# Nanobody mutants against a YCII-related domain-containing protein

The target was a YCII-related domain-containing protein from Alphaproteobacteria.

Target sequence: MALTAKYLFIVSMDVEPEYEDLFNDVYDREHVPNICKVPGVITAYRLKLEEAELSVGSRAANKSAETPQKYMAIYELERADIPGSDAWAAQAEIGLWSTKVRPHTLNRRHELRKIL

Starting nanobody, numbered sequentially like the target: QVQLVESGGGSVQAGGSLRLSCAASGTTVNLYVRGWFRQAPGKEREGVAALSTMFGTTYYADSVKGRFTVSLDNAKNTVYLQMNSLKPEDTALYYCAATDTLGVRKLKPKSYDYWGQGTQVTVSA

Backbone model:
Amino acid sequence: MALTAKYLFIVSMDVEPEYEDLFNDVYDREHVPNICKVPGVITAYRLKLEEAELSVGSRAANKSAETPQKYMAIYELERADIPGSDAWAAQAEIGLWSTKVRPHTLNRRHELRKIL
Amino acid sequence: QVQLVESGGGSVQAGGSLRLSCAASGTTVNLYVRGWFRQAPGKEREGVAALSTMFGTTYYADSVKGRFTVSLDNAKNTVYLQMNSLKPEDTALYYCAATDTLGVRKLKPKSYDYWGQGTQVTVSA
């Protein structure tokens, strides 16, 4: 039976400029694949902010004051509580993410949304 | 920035109770995990209890299960540690901590970004 996502867990952050290449490399090669091993994680997407300055769709003052984080990961989940699980924590600590990358990230934010 | 301030420490006889408080101020909207740690002289800092603010889930070291309770007052942005049936081996400097990352080992000090200065708990025989 195919898994059907019921929730999205959304993780947003910035990264110190000199660590950006390491951040993307470790995130794509190591961290996302590890999190996708957690039971109930269906798939993930890594996203980078696409700068689209439209006079109609955004305000210049809000862009300068409210620019969202440059990077985002979205995880499709079967259950809402998966990101708080021991299984998730165990996978998240493997490798270089927790020791070499995360300390150089900024403005971290987590969101959990139910798919309607 | 985030500031954490512990209070409620003190001296008590074995079998007694204390309640520690940890008030958070500053930019606290993303403190997804709040934890309590302790450090006795000559020992490493160890995890005692933690709470996930997103899910309400609590975590305890085996040595304190059934005796300690962690809770959160959202209105006051304050986490409590209720310590009952205290033993001399609970004597330590108690720290509160917080992180803006949900998927971490809850009782590991390296999981946490922000730390208080500590409050002393002394339990006499």

All structures and binding effects described here were computed, not measured.

## CDR3 and CDR2 at the target's strands and loops

The mutant L102->F/G103->K was predicted to be strongly deleterious relative to the starting nanobody, the initial template. Binder L102 had rested against target F9 and P83, with its backbone hydrogen-bonded to target H110, while binder G103 lay near target W88 and A92. The larger side chains may have crowded this region, but no reliable pose emerged to show it.

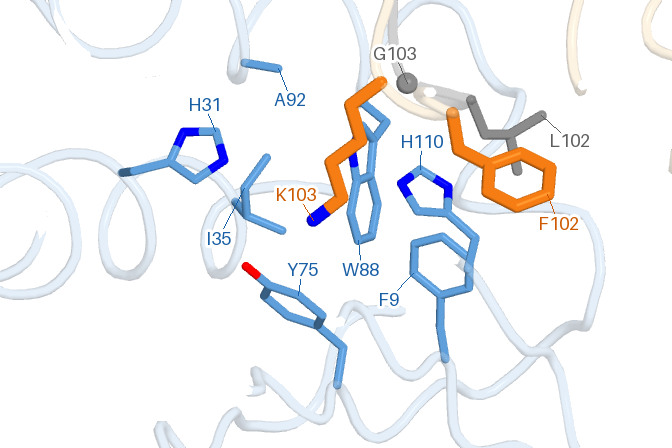
L102->F/G103->K laid onto the template's pose near target F9, W88 and H110, with old side chains gray, new ones orange and target residues blue. Only one of the repeated predictions is pictured each time, with dashes for its possible hydrogen bonds; the text follows the consensus of the predictions, so the two can differ.

With D100->W/R105->H, computed binding fell sharply. Binder D100 had formed salt bridges with target R102 and R108, and binder R105 with target E93. The mutant could not be placed confidently, so the cost of removing these charges remained an inference.

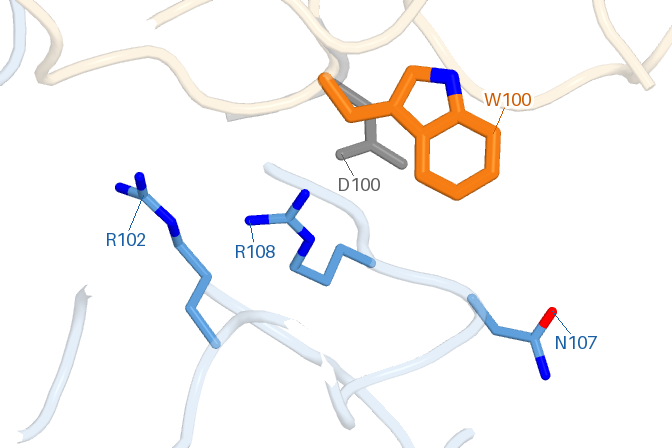
D100->W beside target R102, N107 and R108.

F55->Y/D100->E was predicted to be beneficial and became the template. Binder Y55 kept the ring's contacts with target A80, D81 and L112 and added a hydrogen bond to the A80 backbone. Binder E100 still lay against target R108 but lacked the aspartate's salt bridges, and binder T99 and T101 lost hydrogen bonds to target R102, though T101 gained one to R108. The tyrosine hydroxyl plausibly helped, but its effect was not isolated.

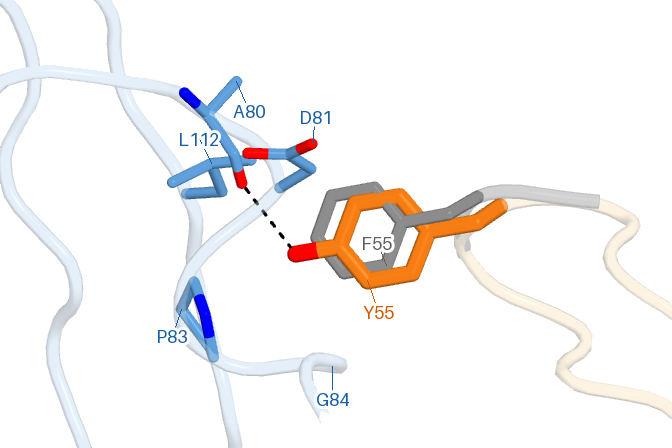
F55->Y beside target A80, D81 and L112.

For T101->D/L102->V, the predicted effect was positive, and both mutations were carried forward. Binder D101 formed salt bridges with target R102 and R108, a natural fit for a carboxylate where threonine had offered only packing and hydrogen bonding. The shorter binder V102 still reached target F9, P83 and H110, although without leucine's backbone hydrogen bond. Binder M54 also came into contact with target F9.

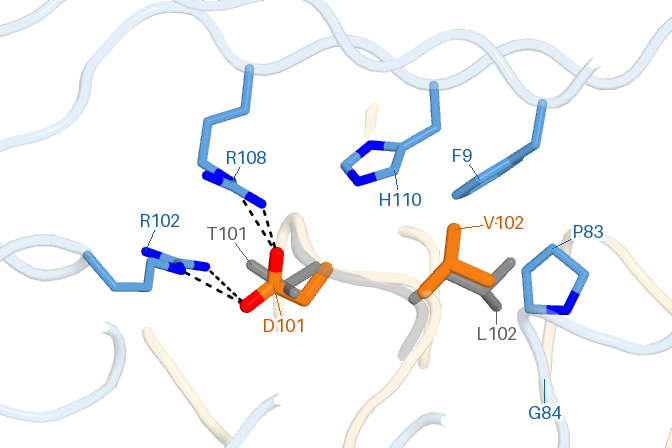
T101->D/L102->V among target F9, P83, R102, R108 and H110.

## CDR1 along target R108 to H110

N30->L/Y32->R lowered computed binding greatly. In the template, binder N30 and Y32 hydrogen-bonded to the backbone of target R108 and H110, respectively, and Y32 also lay against target R109. Leucine has no polar side chain, and arginine would bring positive charge to an already basic strand. Either could have mattered, but no dependable pose was obtained.

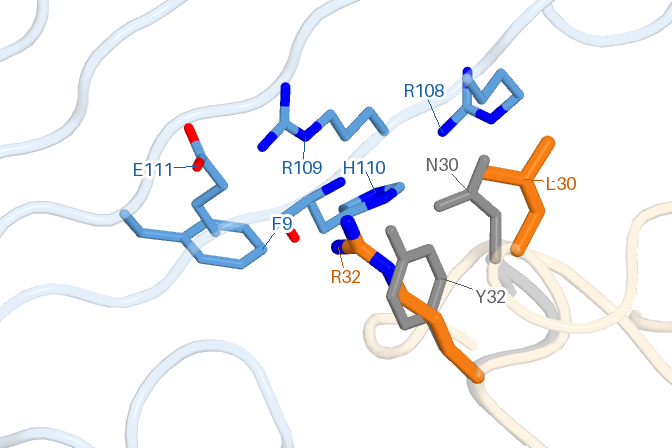
N30->L/Y32->R laid onto the template's pose near target R108, R109 and H110.

## CDR3 and CDR2 around the target's helix and arginines

The predicted effect of V102->T/R105->Y was strongly negative. Binder T102, similar to valine in shape but polar, kept contact with target H110 and lost F9 and P83. Binder Y105 lay over target A89, A90 and E93, without arginine's salt bridge to E93. A hydroxyl probably suited the nonpolar F9/P83 patch poorly, although the mutations were not separated.

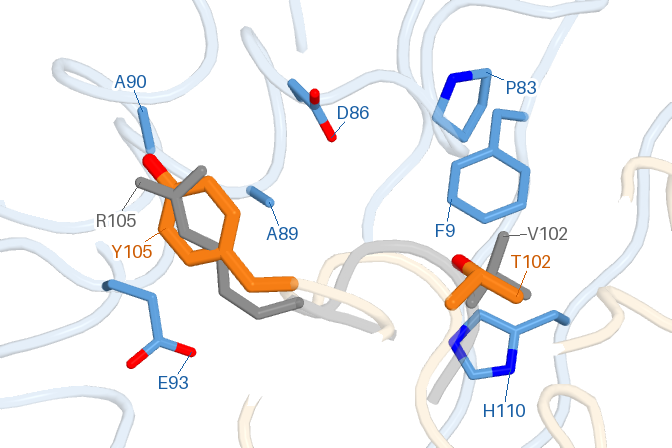
V102->T/R105->Y near target F9, P83, A89, A90, E93 and H110.

Computed binding dropped steeply with T99->D/V104->Y. Binder T99 had only grazed target R102, and binder V104 had only grazed target A89. The mutant had no trustworthy pose, and these marginal contacts did not explain the loss.

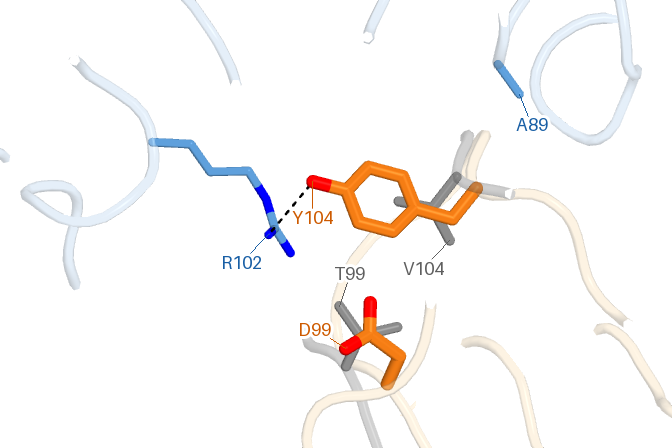
T99->D/V104->Y near target R102 and A89.

M54->Y/D101->Q was predicted to be highly deleterious, and the nanobody adopted a different pose. Binder residue 54 left target F9 and H110 for S64, T67 and P68. Binder residue 101 exchanged its salt bridges to target R102 and R108 for contacts with R59 and N62. The shift suggested that one or both original residues helped hold the nanobody at its site.

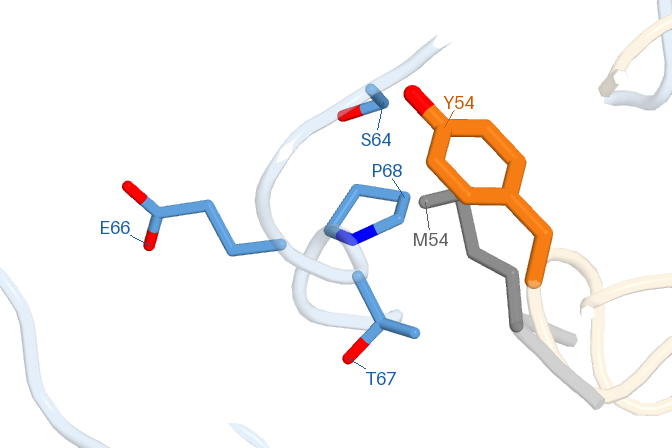
M54->Y near target S64, T67 and P68, with the old binder laid onto the new pose.

Y32->I/D101->Y had a large negative predicted effect. Binder I32 scarcely reached target H110, losing tyrosine's packing and its hydrogen bond to the target backbone. Binder Y101 lay against target R102 and R108 and hydrogen-bonded to the R102 backbone, but could not pair with their charges. Binder N30 also lost its hydrogen bond, consistent with CDR1 loosening from the strand.

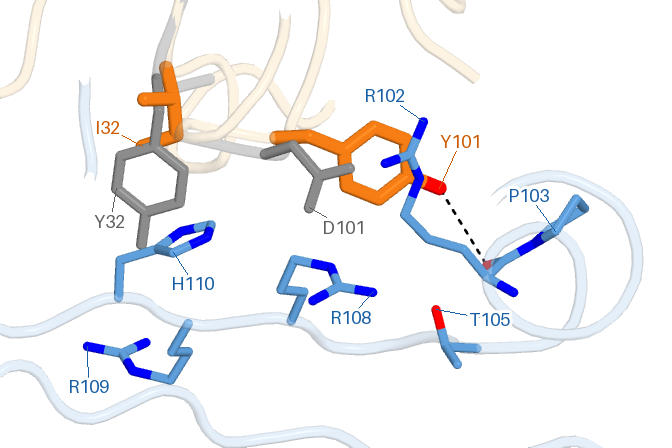
Y32->I/D101->Y beside target R102, R108, R109 and H110.

With E100->H/V102->I, computed binding went down. Binder H100 leaned on target R108 as glutamate had. Binder I102 retained target F9 and H110 but lost P83, and binder M54 came away from F9. Both a poorer fit in the nonpolar patch and less negative charge near the arginines were possible causes.

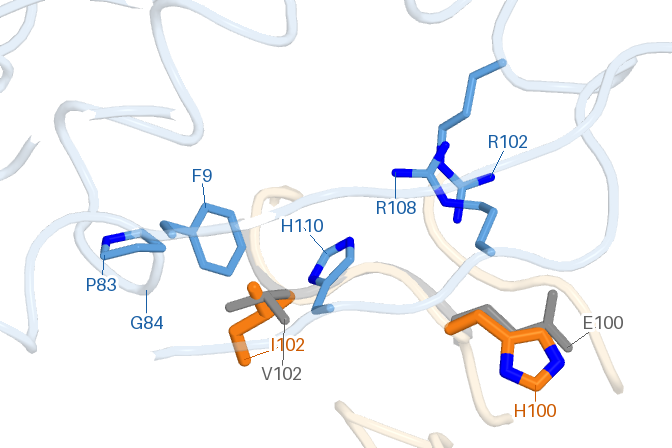
E100->H/V102->I near target F9, P83, R108 and H110.

T99->D/G103->H was predicted to be strongly deleterious. Contacts increased nonetheless: binder D99 formed a salt bridge with target R102, binder E100 gained one with target R108, and binder H103 pressed against target W88 and A89, which glycine had only brushed. The contacts did not explain the result. Both mutants replacing binder G103 fared badly, hinting at a need for glycine, but so did both carrying D99.

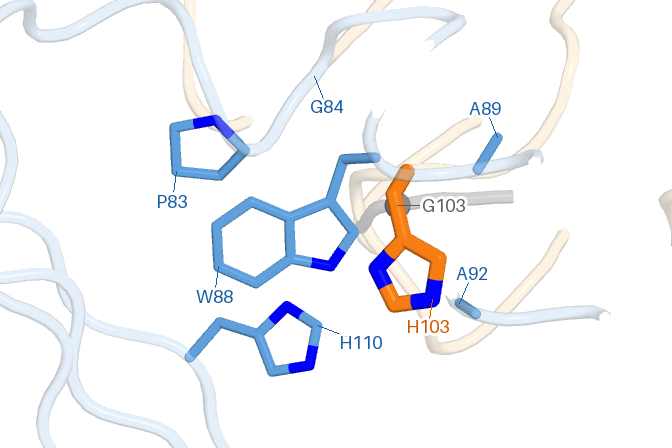
G103->H beside target P83, W88, A89 and A92.

The predicted effect of M54->F/D101->S was negative. Binder F54 extended methionine's contacts with target F9 and H110 to E111 and L112, while binder Y55 lost target L112 and binder V102 lost target P83. Binder S101 reached target R102 and R108 through hydrogen bonds in place of salt bridges. The ring may have displaced its neighbours, and a neutral hydroxyl probably matched the arginines less well.

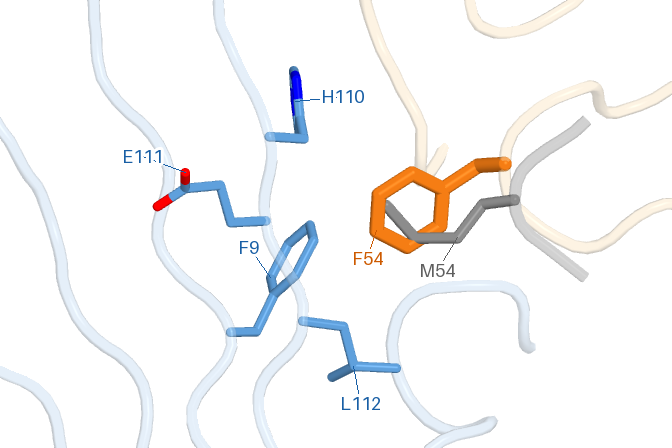
M54->F beside target F9, H110, E111 and L112.

Computed binding went up with E100->D/R105->F, which became the template. The restored binder D100 recovered its salt bridges with target R102 and R108, while binder D101 gave up R108 and gained contact with target H110. Binder F105 lost arginine's salt bridge to target E93 but covered D86, A89, A90 and E93. The helix's small alanines may have offered a good seat for the ring, although tyrosine had reached them too, so the gain could not be assigned to that packing alone.

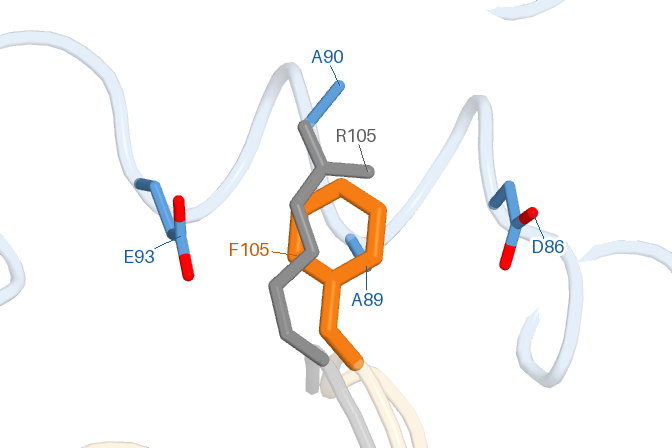
R105->F beside target D86, A89, A90 and E93.

## CDR1, CDR2 and CDR3 near the target backbone

N30->Q/Y55->R was predicted to be very deleterious. The longer binder Q30 made no persistent contact, losing asparagine's hydrogen bond to the target R108 backbone. Binder R55 touched only target A80, giving up tyrosine's hydrogen bond and its packing on D81, G84 and L112. A flexible, charged chain apparently substituted poorly for the ring, even near the acidic target D81.

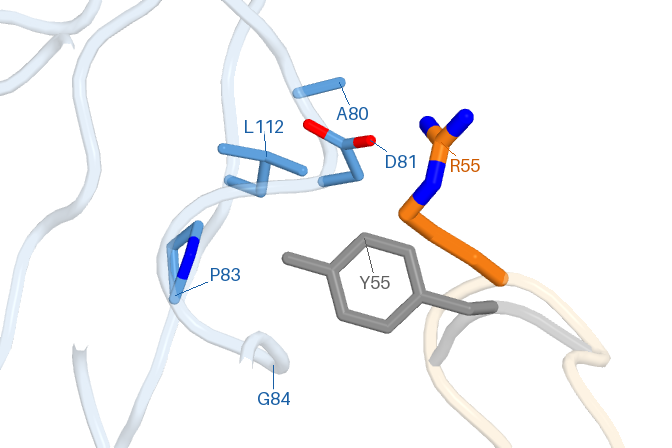
Y55->R beside target A80, D81, G84 and L112.

For N30->G/Y32->K, computed binding decreased sharply, and the pose was unresolved. The mutations removed the binder residues that had hydrogen-bonded to the backbone of target R108 and H110. As with arginine earlier, a positive charge at binder position 32 may have been unwelcome beside the target's arginines.

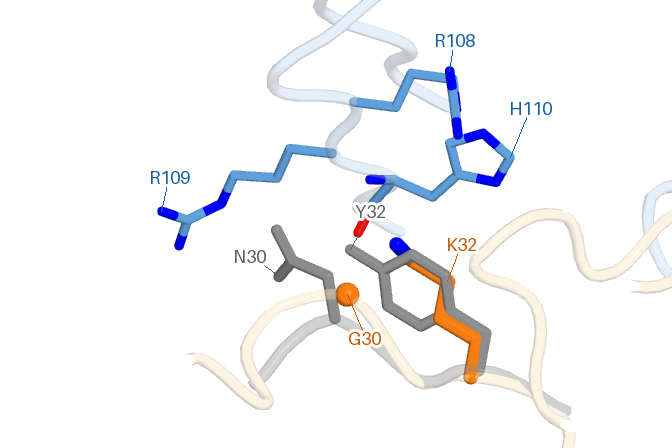
N30->G/Y32->K laid onto the template's pose near target R108, R109 and H110.

D101->Q/K106->H had a negative predicted effect. Binder Q101 touched target R102 without aspartate's salt bridge, and binder H106 hardly reached target G84, whose backbone had hydrogen-bonded to the lysine. Binder N30 and V102 also lost hydrogen bonds. A new backbone hydrogen bond between binder G103 and target P83 apparently did not compensate.

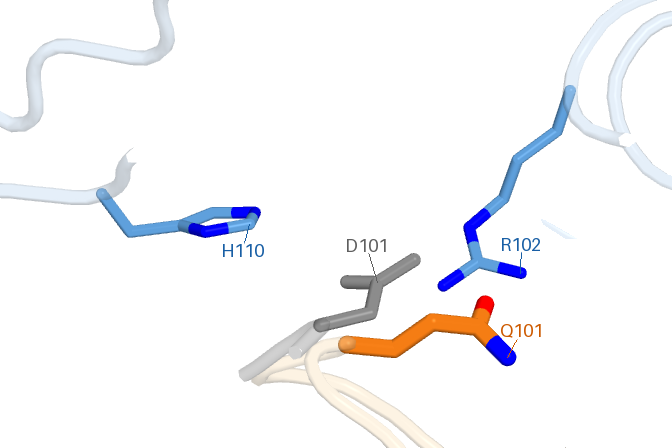
D101->Q beside target R102 and H110.

## The interface as a whole

The best design carried F55->Y/T101->D/L102->V/R105->F, with D100 restored. Its modelled interface was confident, and its predicted binding was far better than that of the starting nanobody.

Final sequence: QVQLVESGGGSVQAGGSLRLSCAASGTTVNLYVRGWFRQAPGKEREGVAALSTMYGTTYYADSVKGRFTVSLDNAKNTVYLQMNSLKPEDTALYYCAATDDVGVFKLKPKSYDYWGQGTQVTVSA

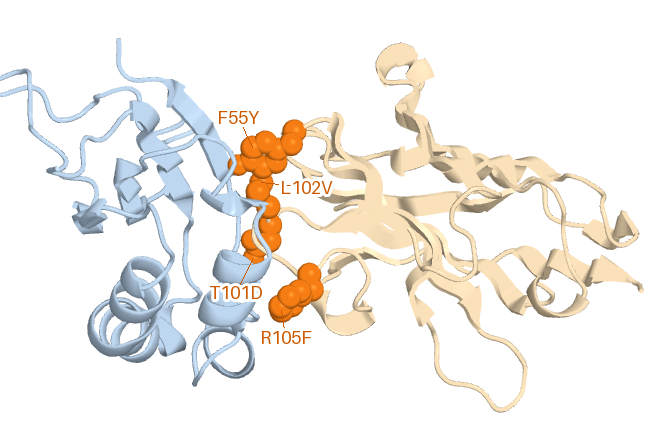
The final complex, with the target pale blue, the binder pale orange and side chains that differ from the start as orange spheres.

Because mutations came in pairs, the preferences at single positions remained inferences. The predictions favored acidic side chains facing target R102 and R108, supplied by binder D100, D101 and D113. Around target F9, P83 and H110, they favored modest nonpolar residues, binder V102 and M54. Aromatic rings suited two other surfaces: binder Y55 at the target A80/D81 loop, and binder F105 on the helix, where binder K108 paired with target E93. Binder N30, Y32, Y55 and K106 provided hydrogen bonds to the target backbone.

The predictions disfavored mutants with a neutral residue replacing binder D101, an aromatic residue at 54, a polar or aromatic one at 102, or a basic one at 32 or 55. They also favored leaving binder N30, T99, G103 and K106 unchanged, even when a replacement added contacts.